A helical surface studded with charges poses an awkward chemical problem. Arginines and acidic side chains lie among leucines and alanines, so a binder has to cover the greasy patches while leaving the charged groups with either a partner or access to water. The surface here belonged to a DUF222 domain-containing protein from Nocardioidaceae, and the binder was a nanobody. All the structures and binding changes below come from computation, and none from measurement.

Target sequence: MTRSLPSVRRADVLRSVVEVLDRRLDGVLPQDVRGLDQAFADDLDLLGALTLRWHARLGAQLDRALDVPVADRPRAVSLAWATTAEQMRGVRRLLDREAEHPRSAEVRRLLERSTAAEHGLLARAAGVPLASVNGRTLLAEGRALVRPALADRIRALVPA

Starting nanobody: QVQLVESGGGLVQPGGSLRLSCAASGFTIMYADIGWYRQAPGKQRELVARFIYLLLAKYADSVKGRFTISGDNAKNTVYLQMNSLKPEDTAVYYCNAEVEPREPGEEDKVYWGQGTQVTVSS

Co-folded model of the target and the binder:
Amino acid sequence: MTRSLPSVRRADVLRSVVEVLDRRLDGVLPQDVRGLDQAFADDLDLLGALTLRWHARLGAQLDRALDVPVADRPRAVSLAWATTAEQMRGVRRLLDREAEHPRSAEVRRLLERSTAAEHGLLARAAGVPLASVNGRTLLAEGRALVRPALADRIRALVPA
Amino acid sequence: QVQLVESGGGLVQPGGSLRLSCAASGFTIMYADIGWYRQAPGKQRELVARFIYLLLAKYADSVKGRFTISGDNAKNTVYLQMNSLKPEDTAVYYCNAEVEPREPGEEDKVYWGQGTQVTVSS
Repeated sequence: MTRSLPSVRRADVLRSVVEVLDRRLDGVLPQDVRGLDQAFADDLDLLGALTLRWHARLGAQLDRALDVPVADRPRAVSLAWATTAEQMRGVRRLLDREAEHPRSAEVRRLLERSTAAEHGLLARAAGVPLASVNGRTLLAEGRALVRPALADRIRALVPA
Repeated sequence: QVQLVESGGGLVQPGGSLRLSCAASGFTIMYADIGWYRQAPGKQRELVARFIYLLLAKYADSVKGRFTISGDNAKNTVYLQMNSLKPEDTAVYYCNAEVEPREPGEEDKVYWGQGTQVTVSS
């Protein structure tokens, strides 16, 4: 019997995953999103798509940082990173947790490649030499600029 | 203006090879979820190969080991190298890009190429 064309779009499922990540803020890859099995073959496929979405949004923020004078670009790049992280808190938390404890060797390689590419993107946008220490420094400064989410502030007021 | 232009299709004998190209304009493939689908007559369109970020690729089981997806960011082009072709690979091959929204609140955009015919003579 011929299977009907799936009505499930990969982009729509991915948006739903991001919404769940942003709501829960627990760093856990959701398994209960409608259409997940139809849109994504496995966790690596889904994590890759989330990593790509992260870099697409970061790229947009980095393009805006190019509008500032060259002398101010390193700070603008770090702020662009922080802004992206604030817009995608759930995804950032998931990717950070996966980088610390990768579920597989393939996920580890994905995130290592992602981090290395990100260092290059930050350094290039900032107009500094491409040595990895420069991208790492810009990223660390960006992380320091991220403001706490409301949910995190509420948890700090309520003991575990 | 966004376009995806496929090329490289044609008629080939079983066991032969073809290389398909998908040239993108109007966006950079670096920020797109991009890959290849195919549709045989009377069949549903199916995934063939898709990038999982930075050259990590996902393949349909029926093409693993025979087909290779690759990209060239400088030419803004994605390729599908098809080796050991079989009659069941006969289909129109489509390039698909789902361009991620770069701004909050923007809708993602989905683009399809016109398709390129691959025919593997039986």

Residues are numbered sequentially along each chain, with no antibody numbering scheme. Substitutions are always in the nanobody, and each candidate was built on the working design, the best so far, and compared with it.

The first candidate, A32D+E98M+R102M, had lower predicted affinity. In CDR3, R102 had formed a salt bridge with the target's D63, hydrogen bonded to the backbone of G59 and rested on A60. Methionine can supply neither polar interaction, but the complex could not be modelled reliably, and the other substitutions may have contributed.

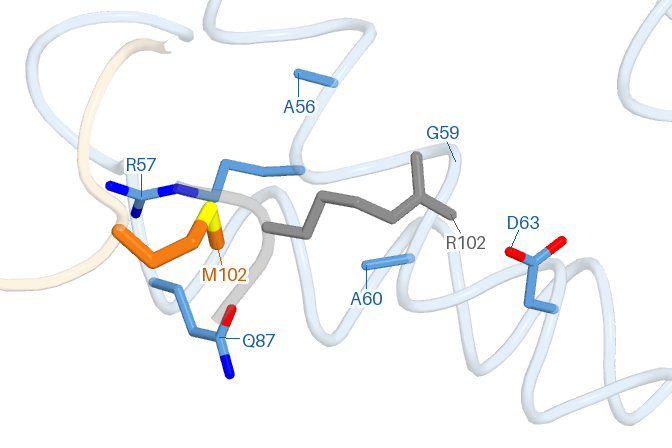
R102M laid onto the earlier pose near target G59, A60 and D63, with the old side chain gray, the new one orange and target residues blue. In every panel, a dashed line is a polar contact in that particular model; only those that persist from model to model count as bonds in the text.

Y31H+R50K+R102E was also predicted to bind more weakly. Y31 in CDR1 had lain against the target's H55 and A56, and R50 in CDR2 against its R10, despite their like charges. With no dependable structure, the cause remained open.

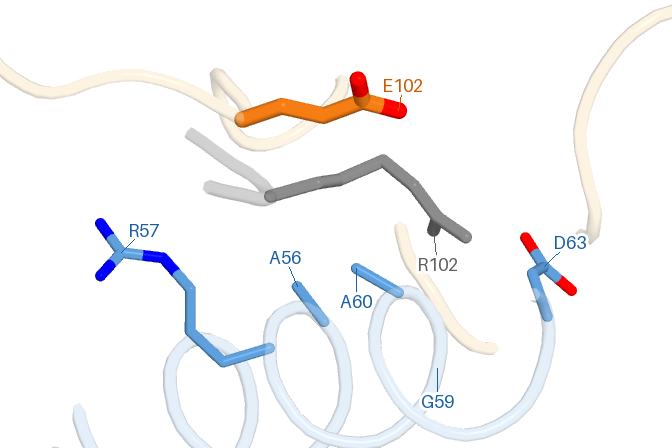
R102E with target G59, A60 and D63.

I52L+R102T+D108L left predicted affinity about the same. Residue 52 traded the target's G48 for L44, residue 108 stayed on A11, and threonine only grazed the helix that R102 had held. New salt bridges, from E98 to target R10 and E107 to target R15, may have compensated.

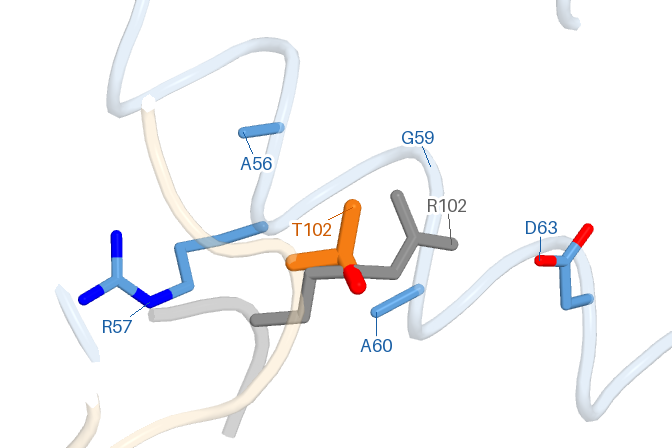
R102T with target A56, R57 and A60.

L54I+R102S+E103D was inferior by the score. It altered the leucine lying on the target's R113 and shortened the residues paired with its D63 and R64. Reduced reach is a plausible explanation, though no trustworthy pose emerged to check it.

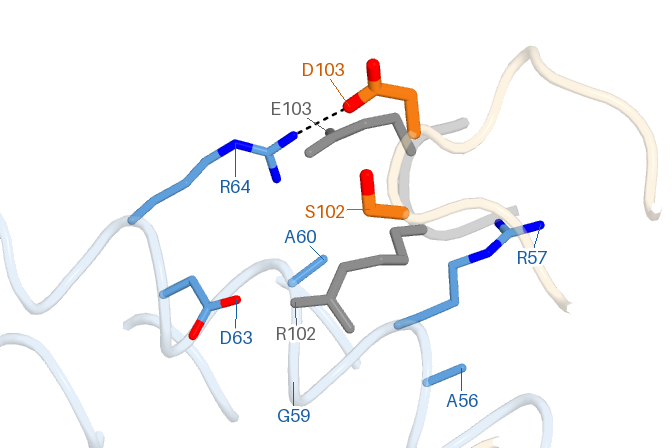
R102S and E103D with target D63 and R64.

With L54Y+R102D+P104L, predicted affinity was lower. P104 had only brushed the target's R57 and Q87, so replacing it might matter more for loop shape than for contact. The model was too uncertain to single out any substitution.

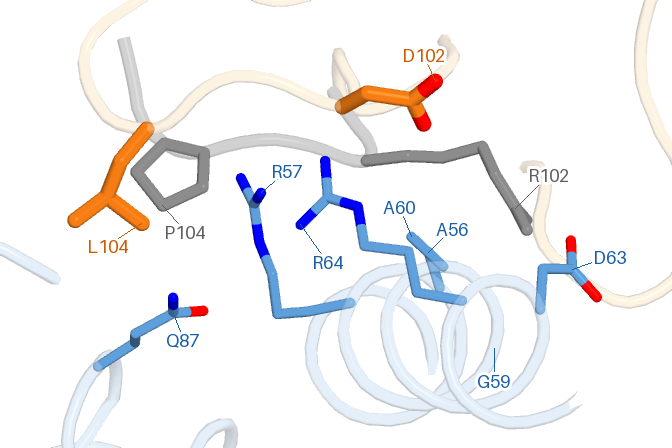
R102D and P104L with target R57, D63 and Q87.

R102P alone was predicted to bind more weakly and gave no reliable pose. Proline cannot reproduce arginine's bonds to the target's D63 and G59, and it also restricts the backbone.

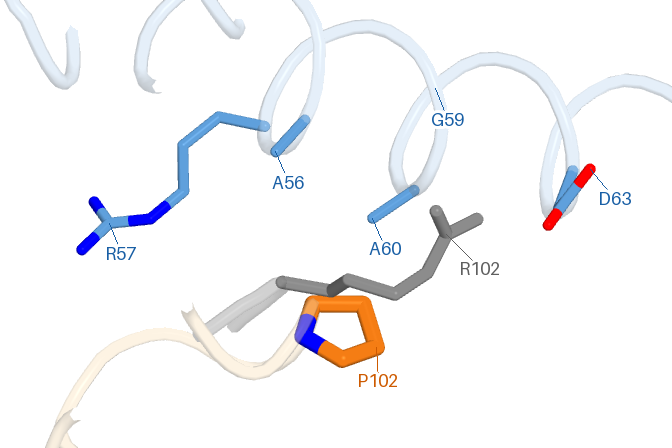
R102P with target G59, A60 and D63.

M30I+P101T+P104A made no appreciable difference to the score. Residues 30 and 104 stayed at the fringe of the interface, and T101 kept the hydrogen bond to the target's R57. That bond used the nanobody's backbone, which probably explains its survival.

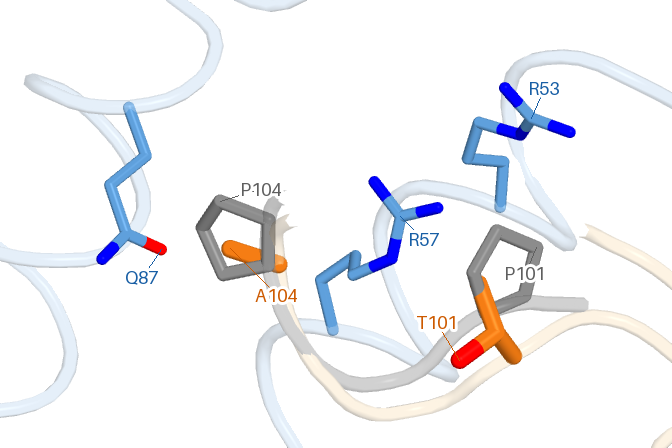
P101T and P104A with target R53, R57 and Q87.

For R102A, predicted affinity was lower, and the complex had no convincing arrangement. A methyl group could not reach the target's D63, suggesting that the arginine had helped hold the loop in place.

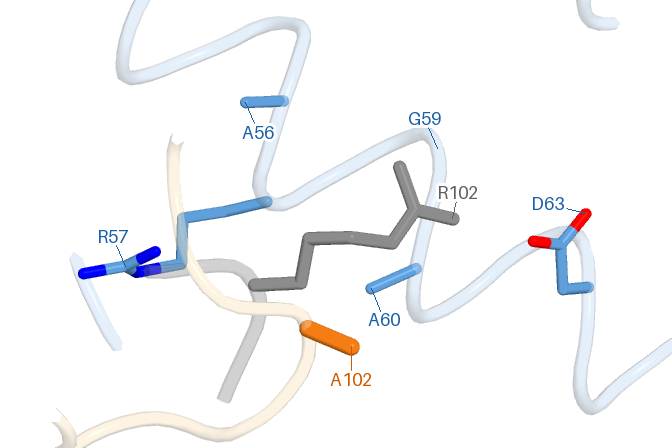
R102A with target G59, A60 and D63.

R102D, on its own, scored about level with the working design. The aspartate made no lasting contact, the pose shifted, and P101 lost its bond to the target's R57. The contacts do not explain why reversing the charge was tolerated when alanine was not, but the bridge to D63 was evidently not indispensable.

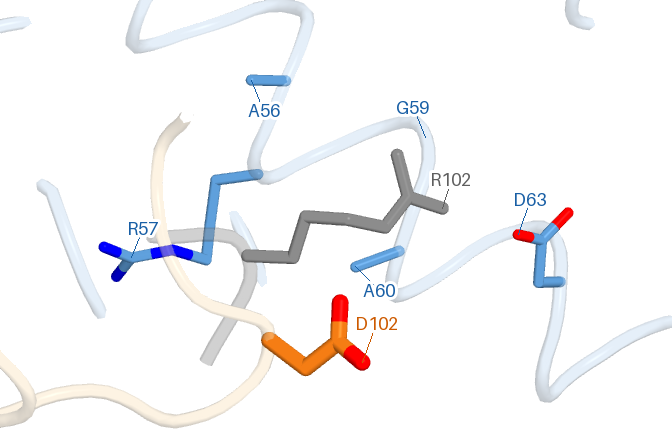
R102D with target R57, A60 and D63.

D33L+Y53N+E98G left predicted binding essentially unchanged. D33 in CDR1 gave up its salt bridge to the target's R10. Y53 in CDR2, which had spread over T51, L52, H55, L110 and S114, became an asparagine hydrogen bonded to T51. L55 gained contact with target S114, but that hardly accounts for so much loss being tolerated.

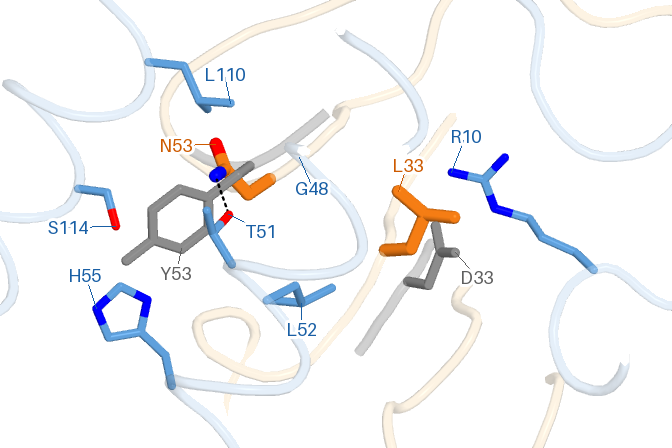
Y53N and D33L with target R10, T51, L52 and H55.

E100A gave much higher predicted affinity and became the working design. This CDR3 glutamate had pressed against the target's R53 and A56 and formed a salt bridge with R53, whereas alanine only skimmed them. The hydrogen bonds from P101 to target R57 and R102 to target G59 disappeared too. Lost contacts cannot explain a gain. Perhaps the glutamate was crowded, or cost more to strip of water than its bridge repaid.

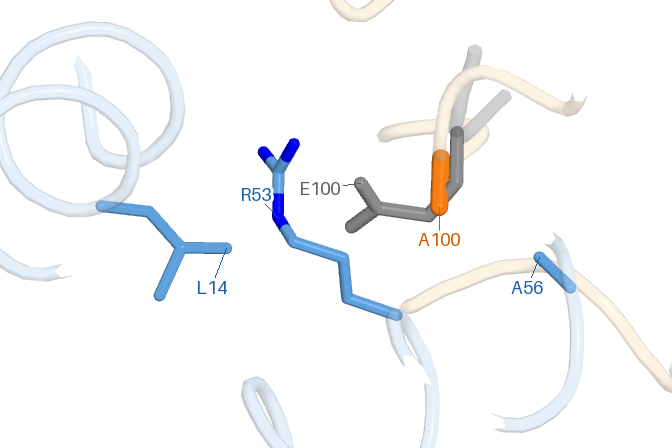
E100A with target L14, R53 and A56.

Y53R+L54V+P101V was predicted to bind far more weakly. Arginine preserved the tyrosine's contacts with target T51, L52 and H55. V54, however, lost the leucine's packing on target R113 and S114 and its backbone bond to R113, while V101 loosened its hold on R53. The shorter residue at 54 is a suspect, as is added positive charge near an arginine-rich surface, but neither was isolated.

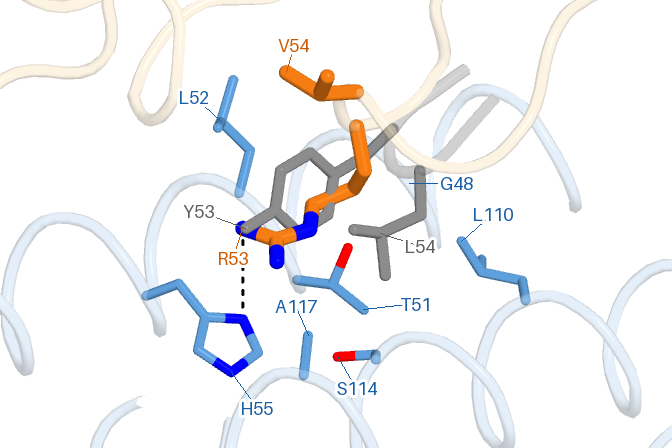
Y53R and L54V with target T51, L52, H55 and S114.

T28S+L56Y+K58R was superior by the score and was carried forward alongside E100A. Residue 28 had no steady contact in either form. In CDR2, L56 had rested on the target's L110, whereas Y56 lay against E106 and hydrogen bonded to it, a natural role for a tyrosine hydroxyl. R58 kept the salt bridge to D42. Elsewhere, L54 took up target L110, framework residues Y37 and W112 met target L5, and Y53 lost its bond to H55. The credit belongs to the set.

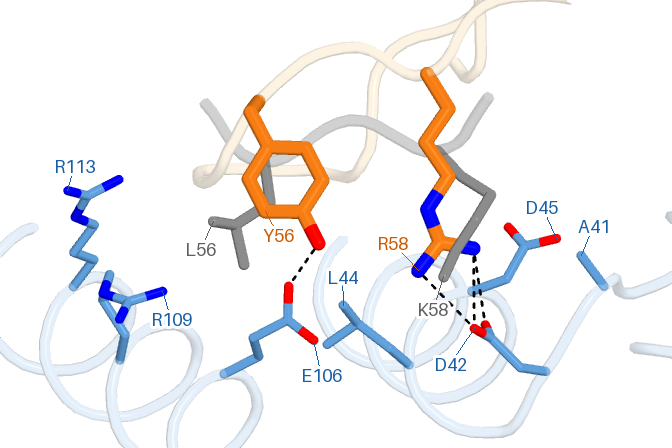
K58R and L56Y with target D42, L44 and E106.

L54Y+E98F+R102Q brought no real change in predicted affinity. Y54 lost the leucine's hold on target L110, R113 and S114, and Q102 touched A56 in place of A60 and D63. Meanwhile F98 extended its packing from target R10 to A11 and L14, which may have offset those losses.

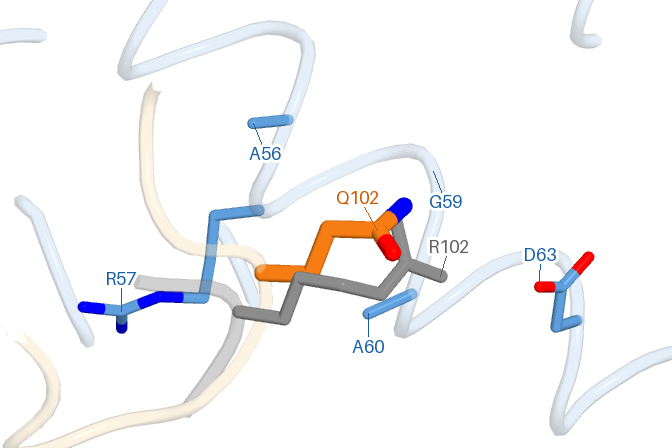
R102Q with target A56, A60 and D63.

Predicted affinity was much lower for A32Y+D33A+Y56H. The larger residue at 32 still only brushed the target's L52, A33 lost the bridge to R10, and H56 lost the bond to E106. E98 did pair with target R10 instead. Since an earlier candidate had tolerated losing D33, that loss alone is an uncertain explanation.

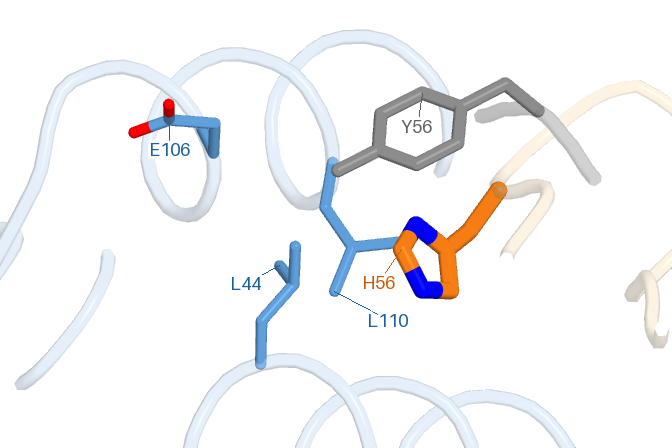
Y56H with target L44, E106 and L110.

The single substitution R58S was predicted to bind more weakly. Short, neutral serine lost the salt bridge to the target's D42, and I52 slid from target L44 and D45 toward G48 and L52. Both lysine and arginine had made that bridge, so a long, positive side chain probably helps position CDR2.

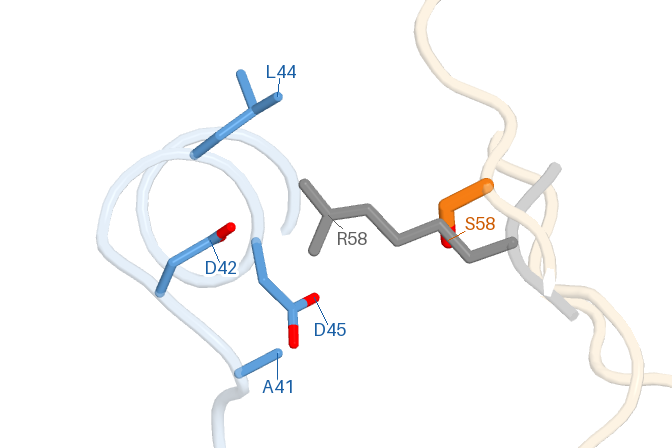
R58S with target D42, L44 and D45.

P101L was on a par with the working design by the score. Packing on the target's R53 gave way to a backbone hydrogen bond with R57. Y53 regained its bond to target H55, while contacts with L5 and A11 faded, apparently an even exchange.

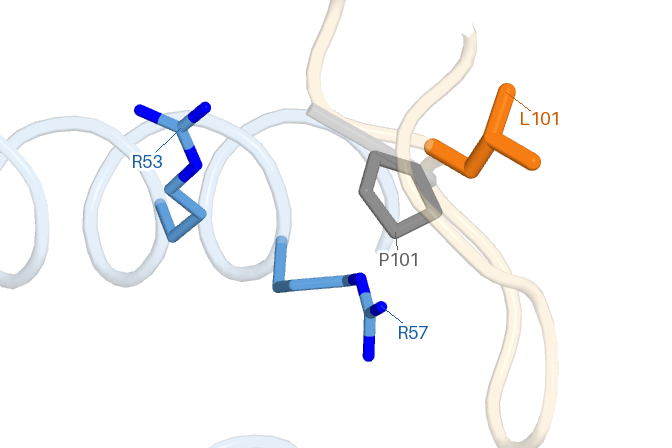
P101L with target R53 and R57.

Y31F+Y53D+V110T was far inferior by the score. F31 still covered the target's H55 and A56, and T110 gained a hydrogen bond to R9. D53 left the patch formed by target G48, T51, L52 and H55 for L110 and a salt bridge with R113, while L54 lost its contact with L110 and its backbone bond to R113. Asparagine had been tolerated at 53 in an earlier combination, so the negative charge may have mattered more than the missing ring, perhaps by disturbing CDR2.

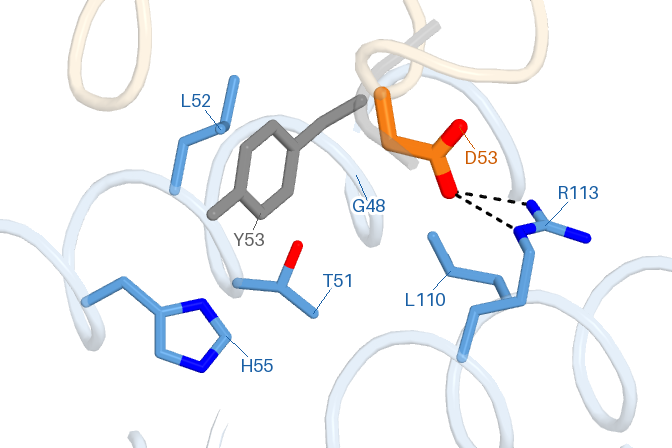
Y53D with target L52, H55, L110 and R113.

The best design overall was T28S+L56Y+K58R+E100A, predicted to bind far more tightly than the starting nanobody and modelled with a confident interface.

Final sequence: QVQLVESGGGLVQPGGSLRLSCAASGFSIMYADIGWYRQAPGKQRELVARFIYLLYARYADSVKGRFTISGDNAKNTVYLQMNSLKPEDTAVYYCNAEVAPREPGEEDKVYWGQGTQVTVSS

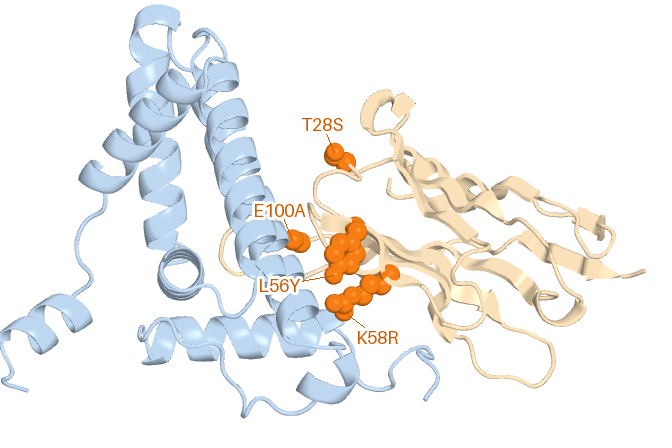
The final complex, with the target pale blue, the nanobody pale orange and the side chains that differ from the start as orange spheres.

For this target, the predictions favor a largely hydrophobic CDR2 with polar anchors at its edge. In the final model, I52 lay on target L44 and D45, and Y53 covered G48, T51, L52 and H55. L54 and L55 packed around target L110 and R113, bonding to R113 through their backbones. Tyrosine at 56 suited E106, although it was never tested alone. Better supported is a long, positive residue at 58 to meet D42. Outside CDR2, Y31 covered target H55 and A56, D33 paired with R10, and framework side chains gathered around L5.

In CDR3, the clearest preference was for small, neutral alanine over glutamate at 100, beside the target's R53, which paired with D108 in the final model. R102 and E103 complemented target D63 and R64, and arginine is a sensible default at 102 even though some replacements were tolerated. Position 101 was permissive.

The predictions argue against glutamate at 100, serine at 58, and alanine or proline at 102. Less firmly, because the substitutions came in groups, they discourage a charge at 53, a beta-branched residue at 54 and histidine at 56. On this charged surface, a modelled salt bridge was not in itself a sign of a better design.